Engineer: The target is a Lactobacillus bacteriocin immunity protein: MFFNKKENEAEEAFKKQLETVANDPAVKANAALSNLIEAAVKKVEKSESIRSIASNLDTQLRSNFAENELPKAVISLQLDLARYSAVGANGVVLK

The starting binder is a nanobody, numbered sequentially rather than by an antibody scheme: QVQLQESGGGLVQAGGSLRLSCAASGNISSFYLMGWYRQAPGKEREFVAAIFRGGSTYYADSVKGRFTISRDNAKNTVYLQMNSLKPEDTAVYYCASATKGYWGQGTQVTVSS

Predicted structure:
């Protein structure tokens, strides 16, 4: 069994980042927000495309929450999601 | 493609001020969220400040009250006004855009005690 080392590294890093955001107290206090982040974690666990996951999550965040509803942890994530959706795995590991 | 270029860094004594600029080659009025990160040697990149297209601003606790982020859509530029600088603010500062995912080369800020 052979794995792409950079893709596996990127998946692990992205999952850890999403889990950290999901565990932020302000995120946990907002069930809709927490559910979106956890769904993205599940997609990484299933090895869905990092580019696709990032694009979808960014769109969902922008569609479902006003600017002032987002905790700082999510705002920081959102800046990264745009990079991940543009360049994929390299955006995660070459940060 | 849009490119981001940071400028305005330099050497300054503690308590001083600097204004960083992030010039974009494209129209920033379409950018949903723009922000600044910083990275000191041997440390992970740290969120500093962000500004939404609608004007809302957010700051890391370590800089709140001292730094101000703003944007000038006519000049395609985002600014970070940094006041009351501390040696702990020493880092390379990077501009970022959430909409397009572009990052610049960074600008060095060094605050001497």
């Amino acid at each position: 069994m052979f794995f792409n080392k950079k893709e596996n590294e990127a998946e692990e890093a992205f999952k850890k980042q999403l889990e950290t955001v999901a565990n932020d107290p302000a995120v946990k206090a907002n069930a809709a927000l927490s559910n979106l982040i956890e769904a993205a974690v599940k997609k990484v666990e299933k090895s869905e495309s990092i580019r696709s996951i990032a694009s979808n999550l960014d769109t969902q965040l922008r569609s479902n929450f006003a600017e002032n509803e987002l905790p700082k942890a999510v705002i920081s994530l959102q800046l990264d999601l745009a990079r991940y959706s543009a360049v994929g795995a390299n955006g995660v590991v070459l940060k | 493609q849009v490119q981001l270029q940071e400028s305005g860094g330099g050497l300054v004594q503690a308590g001083g001020s600097l204004r960083l600029s992030c010039a974009a080659s494209g129209n920033i009025s379409s950018f949903y969220l723009m922000g600044w990160y910083r990275q000191a040697p041997g440390k992970e990149r740290e969120f500093v400040a962000a500004i939404f297209r609608g004007g809302s601003t957010y700051y890391a606790d370590s800089v709140k009250g001292r730094f101000t982020i703003s944007r000038d859509n006519a000049k395609n530029t985002v600014y970070l006004q940094m006041n009351s600088l501390k040696p702990e603010d020493t880092a390379v500062y990077y501009c970022a855009s959430a909409t397009k995912g572009y990052w610049g080369q960074g600008t060095q800020v060094t605050v001497s005690s």

Where do they meet?

Analyst: On a helical target surface around I75 and L79. Binder residues L33, Y37, F47 and A98 surround L79, while L33, F52 and Y58 cover I75. Charged target residues, including R62, E67, K72 and R83, border this patch. All structures and binding changes here are computed, not measured.

Engineer: Should I prioritize A to V at binder position 98?

Analyst: No, predicted binding falls. A98, in CDR3, rests against target L79. Branched valine may crowd that spot, though the variant has no reliable pose to confirm it.

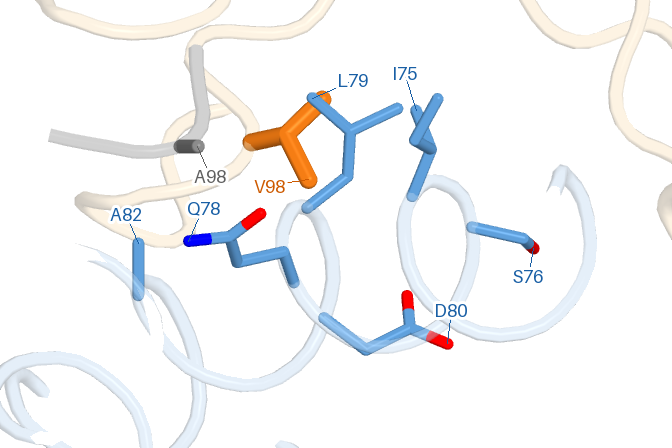
A to V at position 98, overlaid on the earlier pose near target L79, with the old side chain gray, the new orange and target residues blue. Each close-up shows one of several predicted models, with close polar atoms joined by dashes; the description keeps to bonds found in a majority of the models.

Engineer: Does L to Y at position 33 improve or worsen binding?

Analyst: It worsens predicted binding. In CDR1, L33 nestles against target I75, Q78 and L79. With tyrosine the placement becomes uncertain, perhaps because the ring is too large.

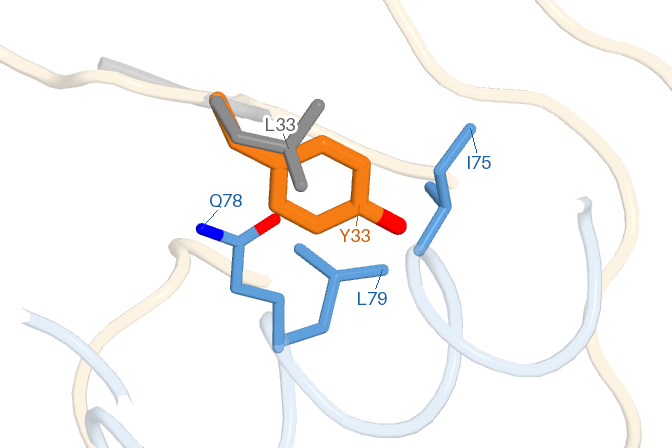
L to Y at position 33, overlaid on the earlier pose near target I75, Q78 and L79.

Engineer: Does G to D at position 35, with A to L at position 98, beat the baseline, our best design so far?

Analyst: No, it is predicted to be poorer. CDR1's G35 grazes target L79, which binder A98 also contacts. No dependable pose emerges. Either charge beside a hydrophobic patch or added bulk could be responsible.

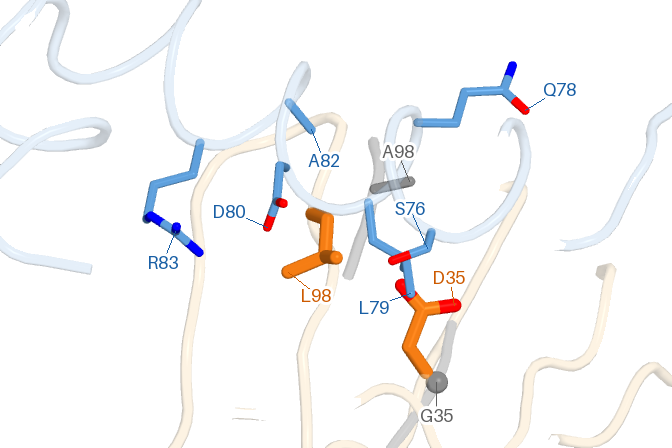
G to D at position 35 and A to L at position 98, overlaid on the earlier pose near target L79 and D80.

Engineer: Classify the effect of Y to F at position 32 with G to Y at position 35.

Analyst: Computed binding decreases. CDR1's Y32 lies against target R62. This round removes its hydroxyl and adds a ring near target L79, leaving the pose unresolved and the two effects inseparable.

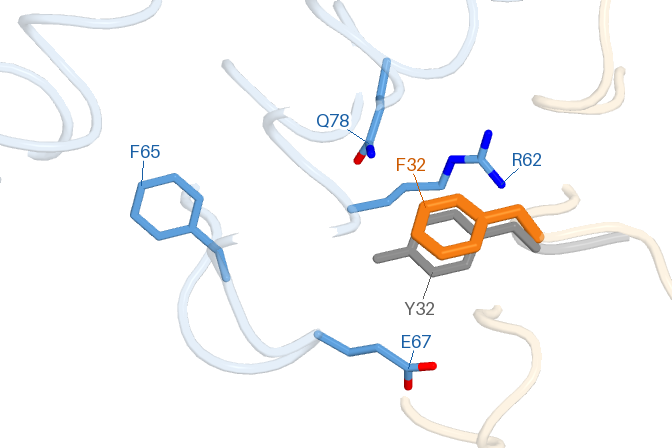
Y to F at position 32, overlaid on the earlier pose near target R62.

Engineer: Hypothetically, would Y to N at position 32, with Y to S at position 58, strengthen or weaken the nanobody's hold on the target?

Analyst: Weaken it, by prediction. The binder gives up rings that meet target R62 and, from CDR2, target I75. Either loss might matter, but the new contacts cannot be trusted.

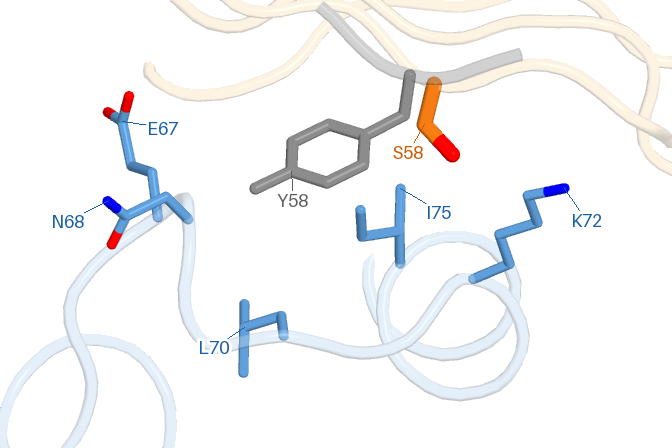
Y to S at position 58, near target E67 and I75.

Engineer: How does Y to S at position 32, with S to K at position 56, fare?

Analyst: It is expected to fare worse. The ring against target R62 goes, and CDR2's S56, which only brushes target E67, becomes positive. Lysine could attract glutamate, but no credible pose shows that pairing.

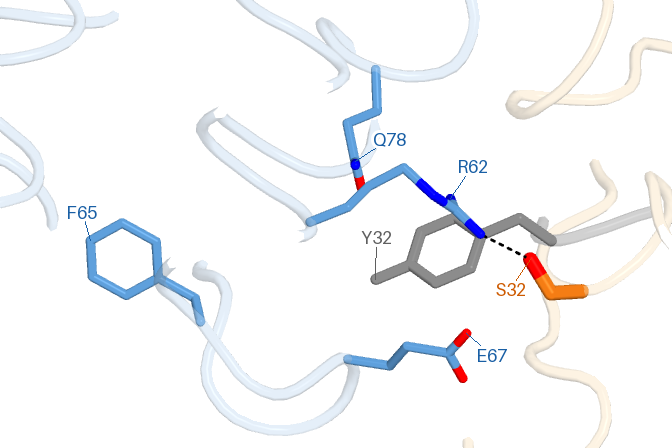
Y to S at position 32, near target R62 and Q78.

Engineer: Is A to M at position 98 worth prioritizing?

Analyst: No, modelled binding falls. Alanine's contact with target L79 gives way to an uncertain arrangement. Even a flexible side chain fails here, suggesting limited room.

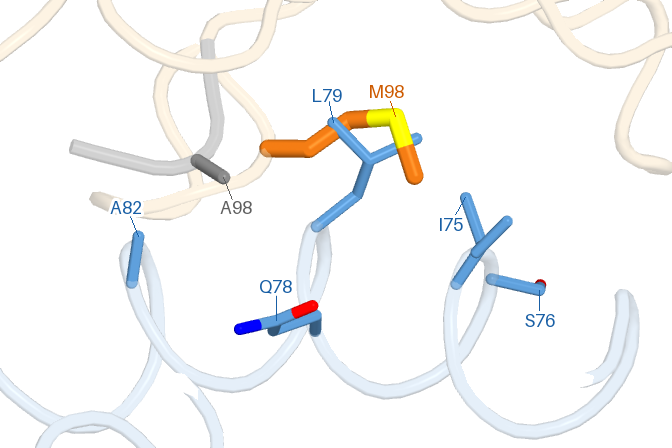
A to M at position 98, overlaid on the earlier pose near target L79 and A82.

Engineer: Does A to M at position 50 help or hurt?

Analyst: It hurts predicted binding. A50, in CDR2, just reaches target I75. Methionine yields no trustworthy placement, so that light contact may not mean there is space to fill.

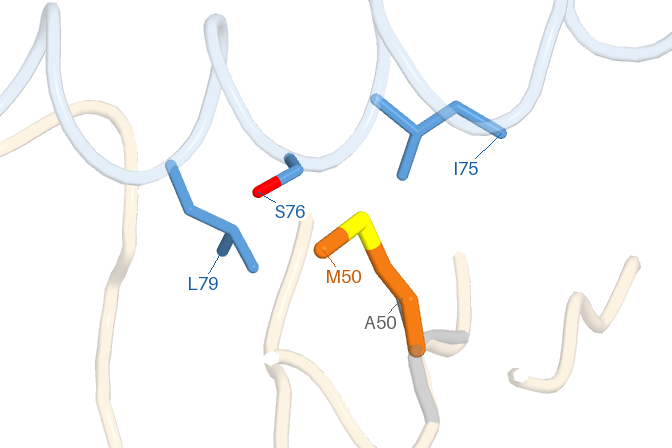
A to M at position 50, overlaid on the earlier pose near target I75.

Engineer: Does Y to F at position 58 give a better binder than the baseline?

Analyst: No, a poorer one in the prediction. Binder Y58 leans on target I75. Phenylalanine keeps the ring, yet the pose becomes doubtful. Perhaps a ring here needs its hydroxyl, but the contacts do not settle it.

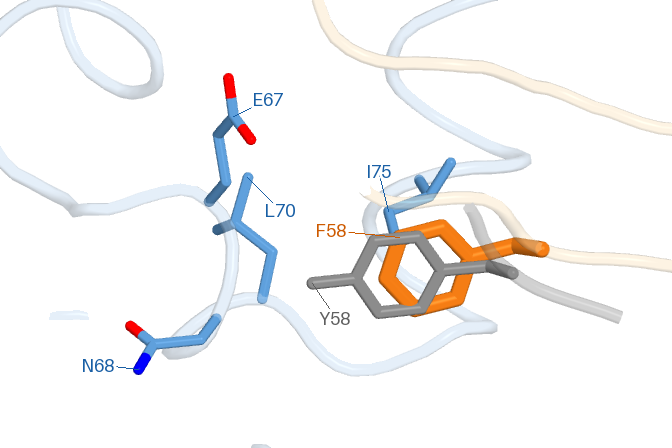
Y to F at position 58, near target E67 and I75.

Engineer: How would you classify G to V at position 35 with Y to Q at position 59?

Analyst: Decreased predicted binding. Binder G35 and CDR2's Y59 only skim target L79 and K72, respectively. Without a reliable new pose, those faint contacts explain little.

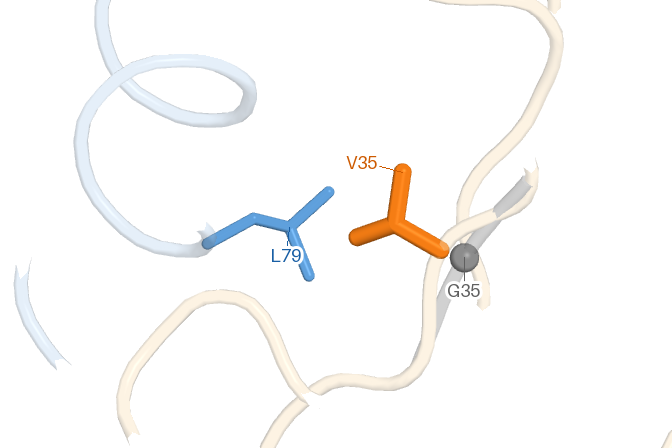
G to V at position 35, overlaid on the earlier pose near target L79.

Engineer: Would T to L at position 99 be better or worse?

Analyst: Worse, as modelled, so the starting design remains the baseline. CDR3's T99 hardly meets target A82. Larger, nonpolar leucine leaves the binder's placement unclear, and the cause with it.

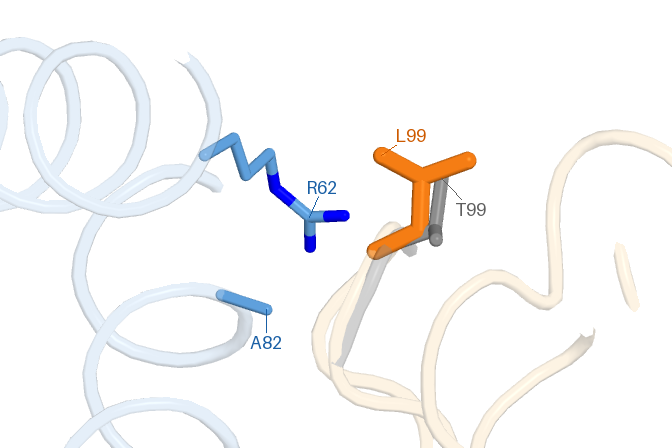
T to L at position 99, near target R62 and A82.

Engineer: How does F to N at position 52 compare?

Analyst: It is predicted to fare better and becomes the baseline. CDR2's F52 contacts target E67 and I75; asparagine keeps only E67, while binder Y32 gains a hydrogen bond to target Q78. A small amide plausibly suits the charged glutamate better than a hydrophobic ring.

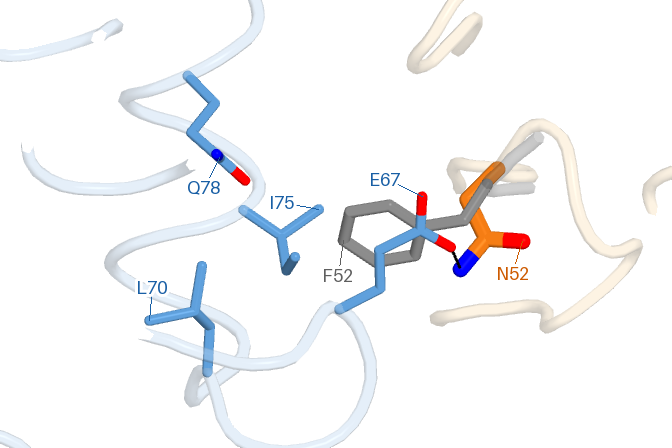
F to N at position 52, near target E67 and I75.

Engineer: On that baseline, should I prioritize A to W at position 98?

Analyst: No, predicted binding falls sharply. Binder A98 now lightly touches target Q78, L79 and A82. Tryptophan produces no convincing pose, consistent with crowding.

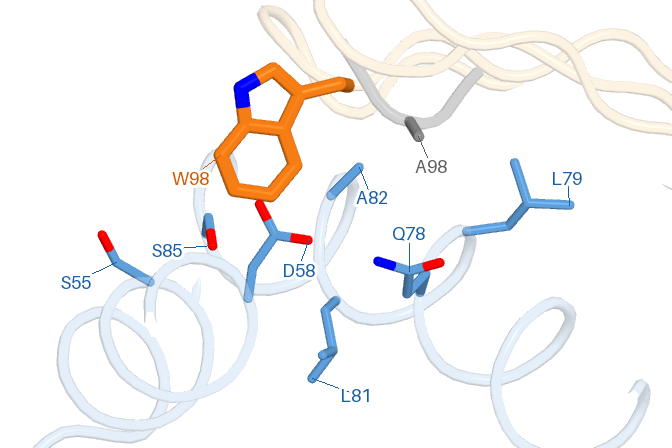
A to W at position 98, near target Q78, L79 and A82.

Engineer: Does G to H at position 54 improve or worsen binding?

Analyst: Neither; the prediction is about neutral, so glycine stays. Both residues merely graze target E67 from CDR2. Binder R45 gains contacts with target V92 and L94, and binder A98's backbone bonds to target R62, but binder N52 loses its packing against E67. These shifts may cancel.

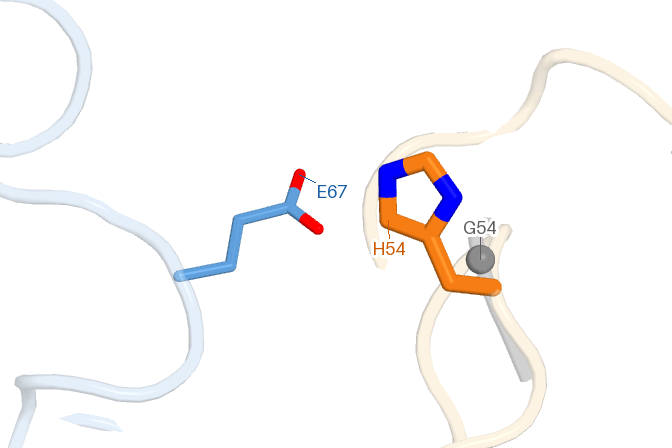
G to H at position 54, near target E67.

Engineer: Does G to L at position 35 beat the baseline?

Analyst: No, it is a far poorer binder by prediction. Glycine's glancing contact with target L79 gives way to an unresolved pose. This lone substitution suggests little room for a side chain, consistent with the paired rounds involving this position.

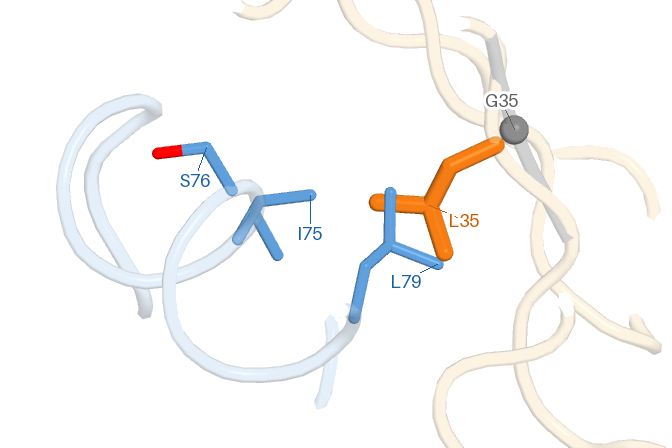
G to L at position 35, overlaid on the earlier pose near target L79.

Engineer: Classify G to S at position 54 with Y to A at position 58.

Analyst: Predicted binding is greatly increased, and both carry forward. Binder S54's backbone hydrogen-bonds to target E67. Binder A58 loses tyrosine's bond to the E67 backbone but keeps target I75 and adds K72. The backbones of binder T57 and R45 gain bonds to target K72 and K95, respectively.

Meanwhile, binder Y32 loses its bond to target Q78, L33 its packing on target I75, and R45 its salt bridge with target D80. CDR2 may be settling closer, but neither substitution can take sole credit.

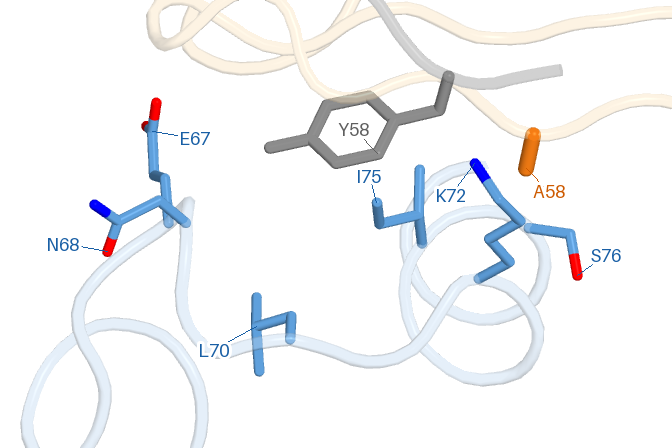
Y to A at position 58, near target E67, K72 and I75.

Engineer: Would L to I at position 33 leave the nanobody worse at binding the target, or better?

Analyst: Worse in the prediction, so leucine stays. Both contact target Q78 and L79, and binder A50 and A58 even gain packing against target L79 and S76, respectively. The contacts do not explain the drop.

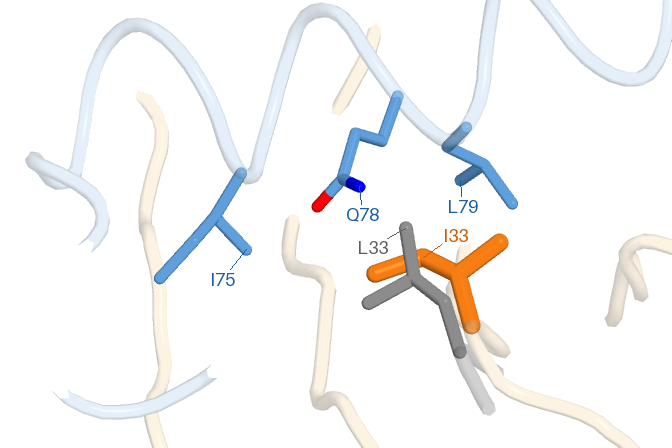
L to I at position 33, near target Q78 and L79.

Engineer: How does A to G at position 98 fare?

Analyst: Better, as computed, and it is kept. Like alanine, glycine only brushes target L79 and A82. Binder S54 gains packing against target E67, while binder R45 loses its backbone bond to target K95. Removing the methyl may ease a tight fit or let CDR3 adjust.

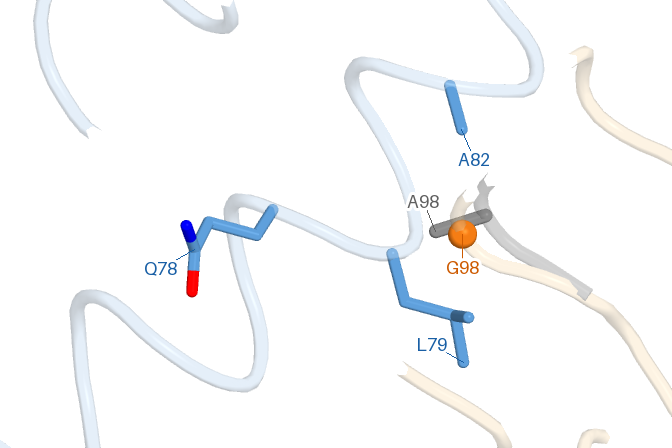
A to G at position 98, near target L79 and A82.

Engineer: Which design is best overall?

Analyst: The one carrying N52, S54, A58 and G98, with a confidently modelled interface and far better predicted binding than the start: QVQLQESGGGLVQAGGSLRLSCAASGNISSFYLMGWYRQAPGKEREFVAAINRSGSTAYADSVKGRFTISRDNAKNTVYLQMNSLKPEDTAVYYCASGTKGYWGQGTQVTVSS

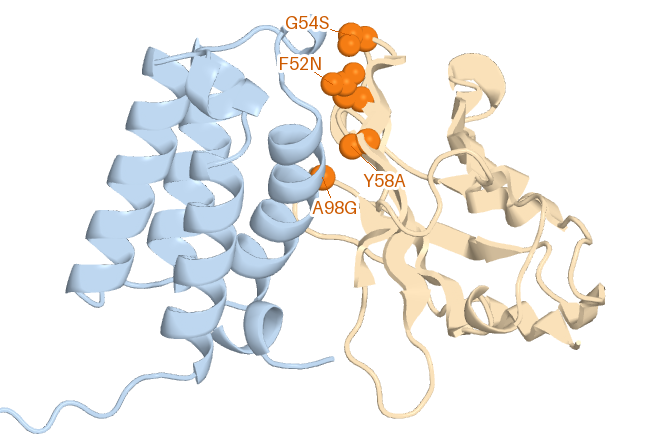
The final complex, with the target pale blue, the binder pale orange and changed side chains as orange spheres.

Engineer: What does this target want from a binder?

Analyst: The predictions favor hydrophobic and aromatic cover for target L79, supplied by binder L33, A96 and framework residues Y37 and F47. Binder Y37 also hydrogen-bonds to target D80, and framework W103 rests against target R83. Binder Y32 meets target R62 and bonds to D58, though its replacements appear only in pairs, leaving its own importance uncertain.

In CDR2, they favor polar groups around target E67: binder N52 and S54 provide hydrogen bonds, and R53 a salt bridge. Alongside S54, a small A58 suits target K72 and I75, with binder T57's backbone also bonding to K72.

They favor keeping the binder small at positions 35, 50 and 98, with glycine, alanine and glycine, respectively. Avoid added bulk there and, as single substitutions, tyrosine or isoleucine at 33, phenylalanine at 58 and leucine at 99.